The target is a response regulator receiver domain protein from Prevotellaceae, and the sequence used may cover just one domain of it. The site studied was a patch where helix, strand and loop meet, with aromatic rings and prolines bordered by charged side chains.

Target sequence: MKRNGGKLLFYTNTVDFRLVQIRDICVFLYDHEARVWTVIAAGCDRPLRLKRNVTKETLLKIDDSFVQVSQKHIININYLLEVRDNVCRFYPPFDKIDNVTVGRFFRRKLISRYNSL

Starting binder, a 67-residue helical minibinder: MSPEVRRLLREKRRELRRMVRAGASAGEIVAFMKDVIRQLKARGVSDDDITAALHKLWQDVKEEARQ

The predicted pose of the binder on its target:
């Protein structure tokens, strides 16, 4: 994983796939209607759907920078600029993402990743 | 917005444009944005105005790339 150059293979159907750099991933979002995780990454024009058998536990193990912030959101903390009114705000190029919220149960764990002043 | 800050942002826009044309990664763009924040804070720009400046800076460079 760490030595793999930081690419992930995402199947787009049974046989086709797309390679995505881990460092380009900003957020995973759970789509309740499709019952799958999706990913927003640099270089992808729209969210990529993951296979149904991909779990949050699998996603969290990919990289230490991935942090769950709600039941349906896992973020890459390297892109987090601020949390305002429980909404994550990201640095460009991800500054248009405005639908990622921090759940009450997850807020303390997110804050613990940083030194408080 | 002061003339000094306007000049800084014009310079940063030119720099960002060059980075994007050269294929800068998302991580490189974020590092650049952090430096812009540092320089704006040093000149007394408020957090809300800094956030707006980053958004506009990125939007301007993105729009230029689409042409």
């Amino acid at each position: 994983m760490k030595r793999n150059g930081g690419k992930l293979l995402f199947y787009t159907n049974t046989v086709d796939f797309r390679l995505v750099q881990i460092r380009d991933i900003c957020v995973f979002l759970y789509d309740h209607e499709a019952r799958v995780w999706t990913v927003i990454a640099a270089g992808c024009d729209r969210p990529l759907r993951l296979k149904r058998n991909v779990t949050k536990e699998t996603l969290l193990k990919i990289d230490d920078s991935f942090v769950q912030v709600s039941q349906k959101h896992i973020i890459n903390i390297n892109y987090l600029l601020e949390v305002r009114d429980n909404v994550c705000r990201f640095y460009p190029p991800f500054d248009k993402i405005d639908n990622v919220t921090v759940g009450r149960f997850f807020r303390r764990k997110l804050i613990s990743r940083y030194n408080s002043l | 917005m002061s003339p000094e800050v306007r000049r800084l942002l014009r310079e940063k826009r030119r720099e960002l444009r060059r980075m994007v044309r050269a294929g800068a990664s998302a991580g490189e763009i974020v590092a650049f944005m952090k430096d812009v924040i540092r320089q704006l804070k040093a000149r007394g720009v408020s957090d809300d105005d800094i956030t707006a400046a980053l958004h506009k800076l990125w939007q301007d460079v993105k729009e230029e790339a689409r042409q």

All structures and binding effects here were computed, not measured, and may be mistaken. Each step mutated the parent, meaning the best design up to that point.

Step 1 was A26V/G27L/K34E/D48A. In binder helix 2, A26 lay against target Y79, P93 and F94, G27 grazed Y79, and K34 rested on Y91; D48 in helix 3 paired with target R84. The modelled interaction became much weaker, and no reliable pose emerged. Crowding at 26 or the altered charges could have been responsible.

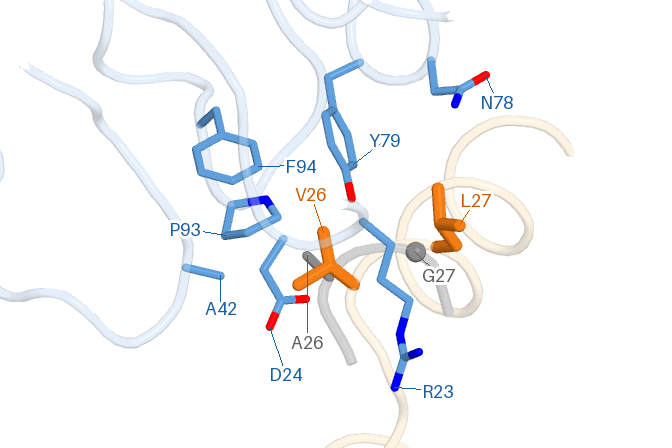
A26V/G27L near target R23, Y79, P93 and F94, with old side chains gray, new ones orange and target residues blue. Dashes in these pictures mark polar contacts in a single prediction; some don't hold up in repeat predictions, and the text doesn't count them.

Step 2, K34E/W58Y, replaced the lysine on target Y91 and the tryptophan covering P92 and P93. Again the modelled interaction weakened greatly, leaving the placement uncertain. Tyrosine offers prolines a smaller ring surface, although K34E, shared with step 1, was equally suspect.

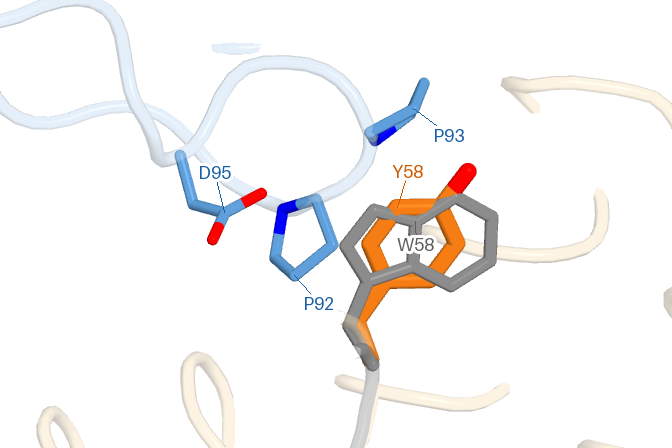
W58Y beside target P92, P93 and D95.

In step 3, I29V/H55W, the old isoleucine touched target P93 and the histidine hydrogen-bonded to D95. The modelled interaction got weaker. V29 still reached P93, while W55 lay against R89, P92 and D95 without the hydrogen bond. A bulky ring may be a poor partner for that aspartate.

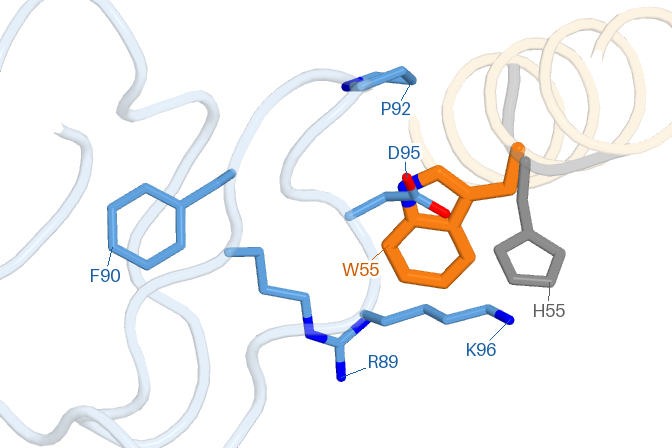
H55W among target R89, P92 and D95.

Step 4 made I37H/Q59E, where I37 rested on target Y91 and Q59 brushed D95 and K96. This gave a much stronger modelled interaction and a new parent. H37 kept the packing and added a hydrogen bond to Y91; E59 formed a salt bridge with K96, despite nearby D95. Binder M33 and L54 also settled onto Y91, and K34 bonded to the target's N78 backbone. Closer enclosure of the tyrosine plausibly helped, but neither mutation was tested alone.

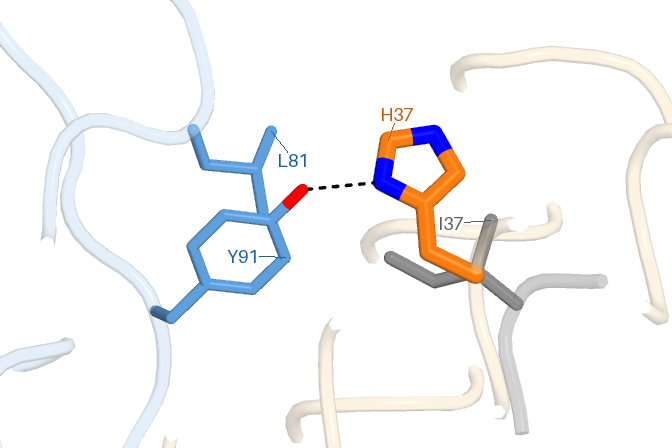
I37H beside target L81 and Y91.

Step 5 combined S25N/M33R/D48S/H55L. Binder S25 skimmed target R23 and D24, M33 covered Y91 and P92, D48 paired with R84, and H55 now leaned on D95. The modelled interaction was far weaker, with no dependable pose. Putting a charge into the nonpolar contact at 33 was one likely cost.

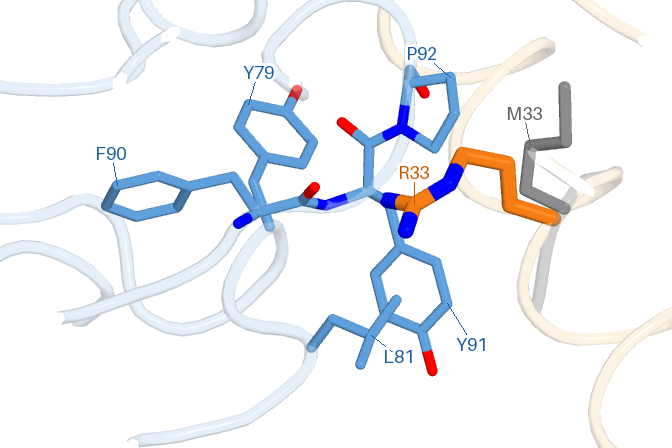
M33R near target Y79, Y91 and P92, with the variant overlaid on the parent's pose.

Step 6, I29K/D48N/H55L/E59N, changed the residues meeting target P93, R84, D95 and K96, respectively. A large weakening of the modelled interaction followed. K29 hardly reached P93, N48 reduced a salt bridge to a hydrogen bond, L55 stayed against D95, and N59 lost contact. Binder L54 also left P92, so both packing and charge pairing seemed to suffer.

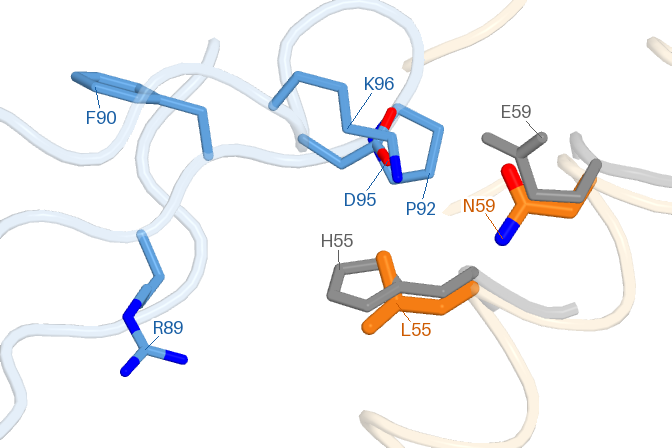
H55L/E59N near target P92, D95 and K96.

Step 7 introduced Q39E/T51K/H55S/K56R. T51 grazed target L81 and E82, H55 leaned on D95, and the other two had no lasting target contact. The modelled interaction got stronger, and all four mutations were carried forward. K51 lay along L81 and E82 and formed a salt bridge with the latter, though close to positive R84. S55 hydrogen-bonded to D95, and binder G27 gained a backbone bond to target R23. E39 and R56 stayed uninvolved. The new polar pairings may have contributed, in unknown shares.

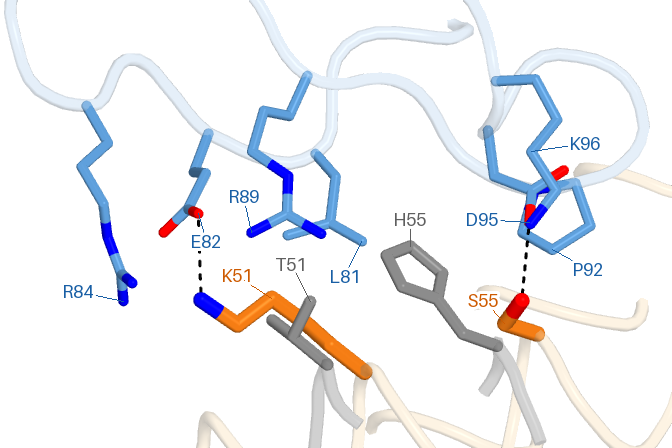
T51K/H55S near target L81, E82, R84 and D95.

Step 8 was S25H/G27M/V30W/K51R. S25 and G27 met target R23, V30 sat on Y79 and Y91, and K51 met L81 and E82. Here the modelled interaction weakened. H25 reached Q21 and R23, M27 met R23 and Y79, and W30 bonded to the N78 backbone. However, binder K34 lost its own bond there and M33 left Y91, suggesting that the tryptophan displaced its neighbours. R51 kept the E82 bridge but approached both R84 and R89.

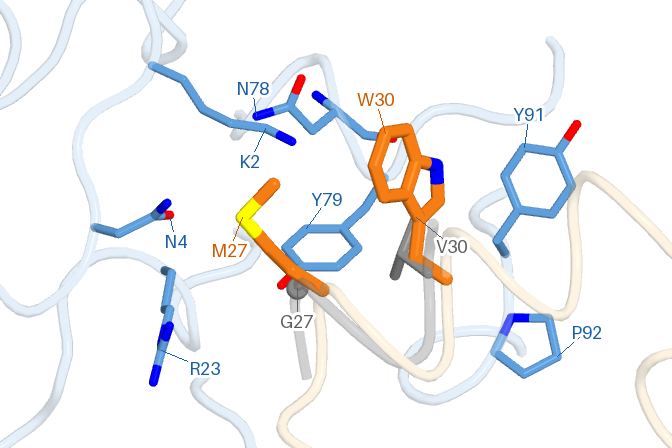
G27M/V30W near target R23, N78, Y79 and Y91.

Step 9, V30I/M33L/K51E/L54I, altered three residues around target Y91 and the lysine paired with E82. The result was a far weaker modelled interaction and no trustworthy pose. Glutamate could repel E82, and even similar hydrophobic side chains differ in branching and may fit differently.

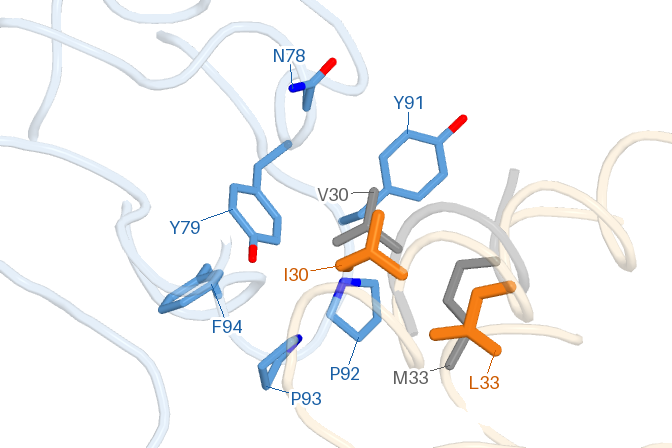
V30I/M33L near target Y79, Y91 and P92.

Step 10 tried M1L/G27P/S46T/K51V. M1 and S46 made no steady target contact, G27 bonded to the R23 backbone, and K51 paired with E82. The modelled interaction was essentially unchanged, so the parent stayed. P27 rested on R23 and V51 on L81, while binder A26 traded D24 for Y79 and H37 gained L81. Apparently the E82 bridge and R23 backbone bond were dispensable, or the new packing compensated.

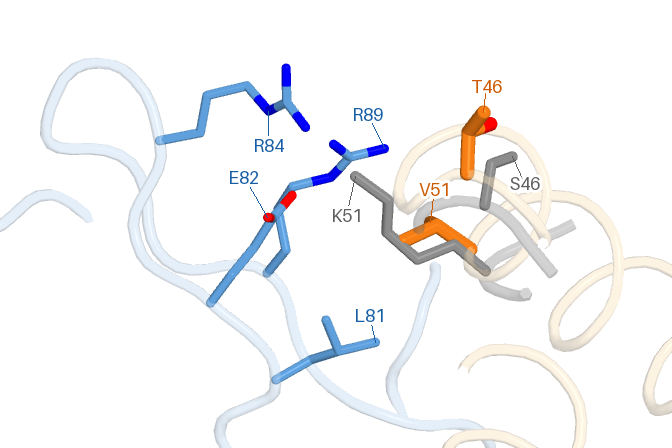
S46T/K51V near target L81, E82 and R84.

In step 11, V30Y/K34R, the valine sat on target Y79 and Y91, while the lysine touched Y91 and bonded to the N78 backbone. The modelled interaction weakened sharply. Y30 took over the N78 bond, R34 scarcely reached Y91, and binder M33 lost that ring. As with tryptophan, a large residue at 30 seemed to disturb its neighbours.

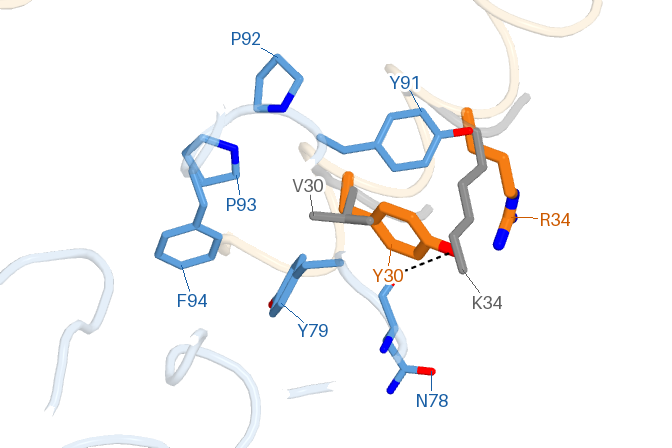
V30Y/K34R beside target N78, Y79 and Y91.

Step 12, K34W/D48W, replaced that same lysine and the aspartate paired with target R84. The modelled interaction became much weaker, and the binder could not be placed with confidence. Rigid, neutral rings probably substituted poorly for these charged contacts.

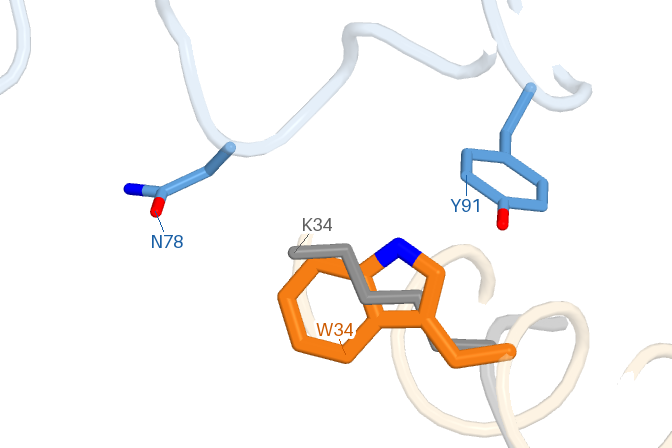
K34W beside target N78 and Y91.

Step 13 made V30I/K51L, at the valine on target Y79 and Y91 and the lysine on L81 and E82. A much weaker modelled interaction resulted. I30 additionally reached P93, while binder A26 lost P93 and F94; L51 kept only L81. Since step 10 had tolerated losing the E82 bridge, crowding by isoleucine was a plausible cause, though not an isolated one.

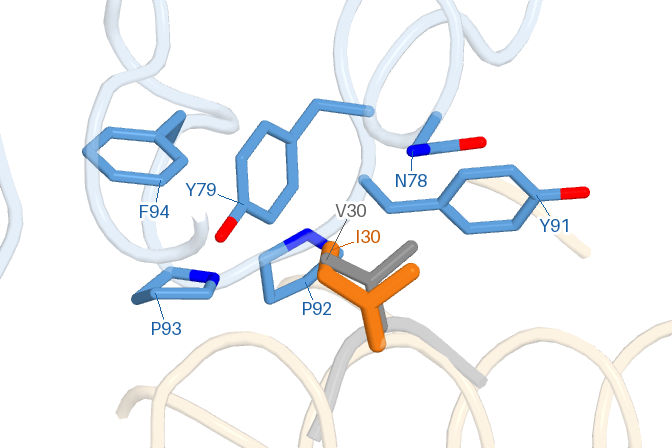
V30I among target Y79, Y91 and P93.

Step 14 was S25G/A26F/G27A/L54F. S25 and G27 met target R23, A26 nestled against D24, P93 and F94, and L54 lay on Y91 and P92. The modelled interaction was far weaker, without a credible pose. The phenylalanines may have overfilled spaces suited to smaller residues.

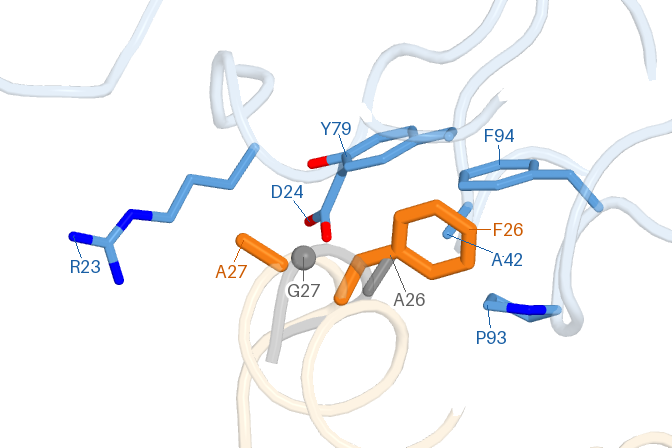
A26F/G27A near target R23, D24, P93 and F94, with the variant overlaid on the parent's pose.

Step 15 brought G27A/E28A/K34R/D48E. G27 met target R23, E28 had no steady partner, K34 met N78 and Y91, and D48 paired with R84. Conservative as these mutations were, the modelled interaction weakened greatly. R34 and E48 kept the old contacts, and A27 touched R23 and bonded to Y79, while binder S25 lost R23 and A26 lost P93. These small shifts did not readily explain so large an effect.

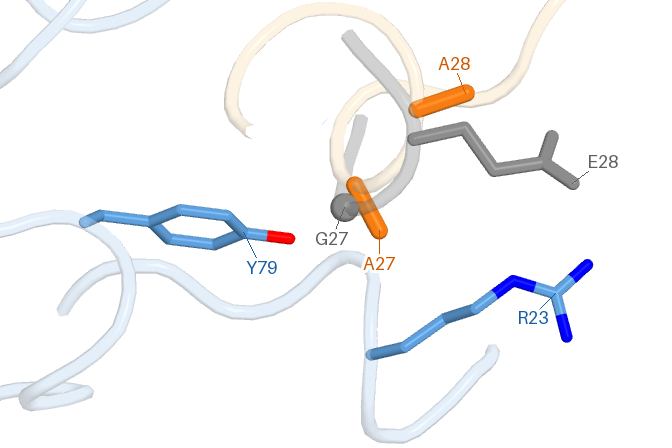
G27A/E28A near target R23 and Y79.

In step 16, A26L/E28L/V30I/E59L, A26 touched target D24, P93 and F94, and V30 touched Y79 and Y91. E28 was free, and E59 by now only grazed K96. The modelled interaction came out much weaker. L26 added Y79, but I30 lost Y91 and binder I29 lost P93; neither L28 nor L59 held the target. Extra bulk may have levered helix 2 out of position.

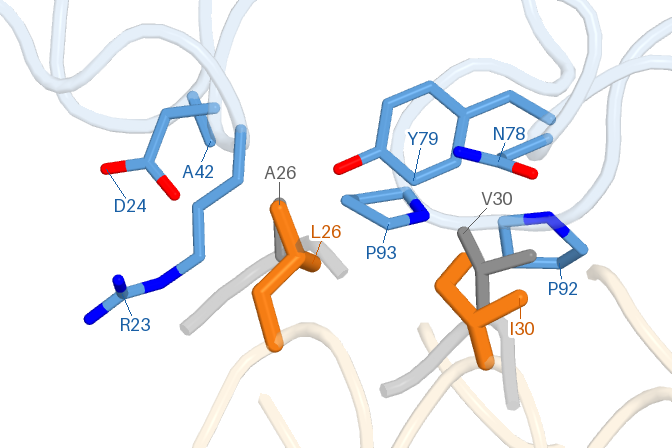
A26L/V30I near target D24, Y79 and P93.

Step 17, E11R/F32V, changed residues in helices 1 and 2 that had no steady target contact. The modelled interaction got stronger, making this the parent. Neither new residue engaged the target, although binder H37 gained L81. The effect was presumably indirect, and the contacts left it largely unexplained.

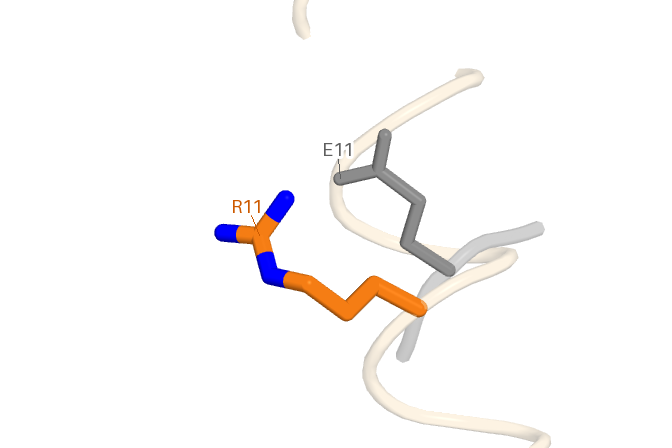
E11R, with no target residue close enough to be drawn.

Step 18 was M33V/K34R, at the methionine on target Y91 and P92 and the lysine on N78 and Y91. The modelled interaction got far weaker. R34 preserved the lysine's contacts, but V33 barely reached its partners, binder I29 lost P93, and H37 lost L81. Valine was probably too short, although every variant containing R34 had fared badly.

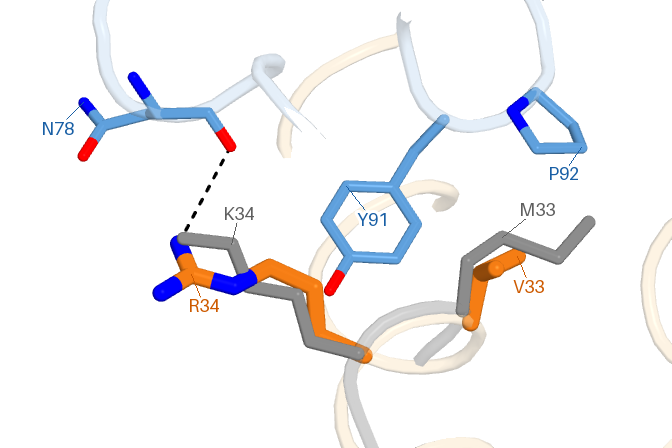
M33V/K34R beside target N78, Y91 and P92.

The best design came from step 17 and carried E11R/F32V/I37H/Q39E/T51K/H55S/K56R/Q59E. It had a confidently predicted interface and a much stronger modelled interaction than the start.

Final sequence: MSPEVRRLLRRKRRELRRMVRAGASAGEIVAVMKDVHRELKARGVSDDDIKAALSRLWEDVKEEARQ

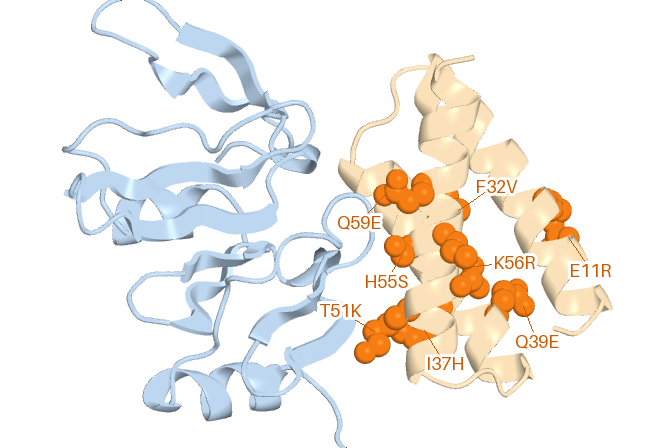
The final complex, with the target pale blue, the binder pale orange and side chains that differ from the start as orange spheres.

The predictions favored a close nonpolar fit over target Y79 and Y91 through F94. On the binder, that meant a small A26, a compact V30, a long, flexible M33, aliphatic I29 and L54, and the broad ring of W58 over the prolines. Around this core they favored H37 packing against and hydrogen-bonding to Y91, K34 reaching the N78 backbone, D48 facing R84, and a small polar S55 beside D95. Position 51 touched L81 as either lysine or valine, and 27 accepted glycine or proline.

Because mutations came in groups, these preferences remain inferences. The predictions argued against extra bulk at 26 and 30, charge at 29 or 33, shortening M33, and replacing K34 or D48, even with residues of the same charge.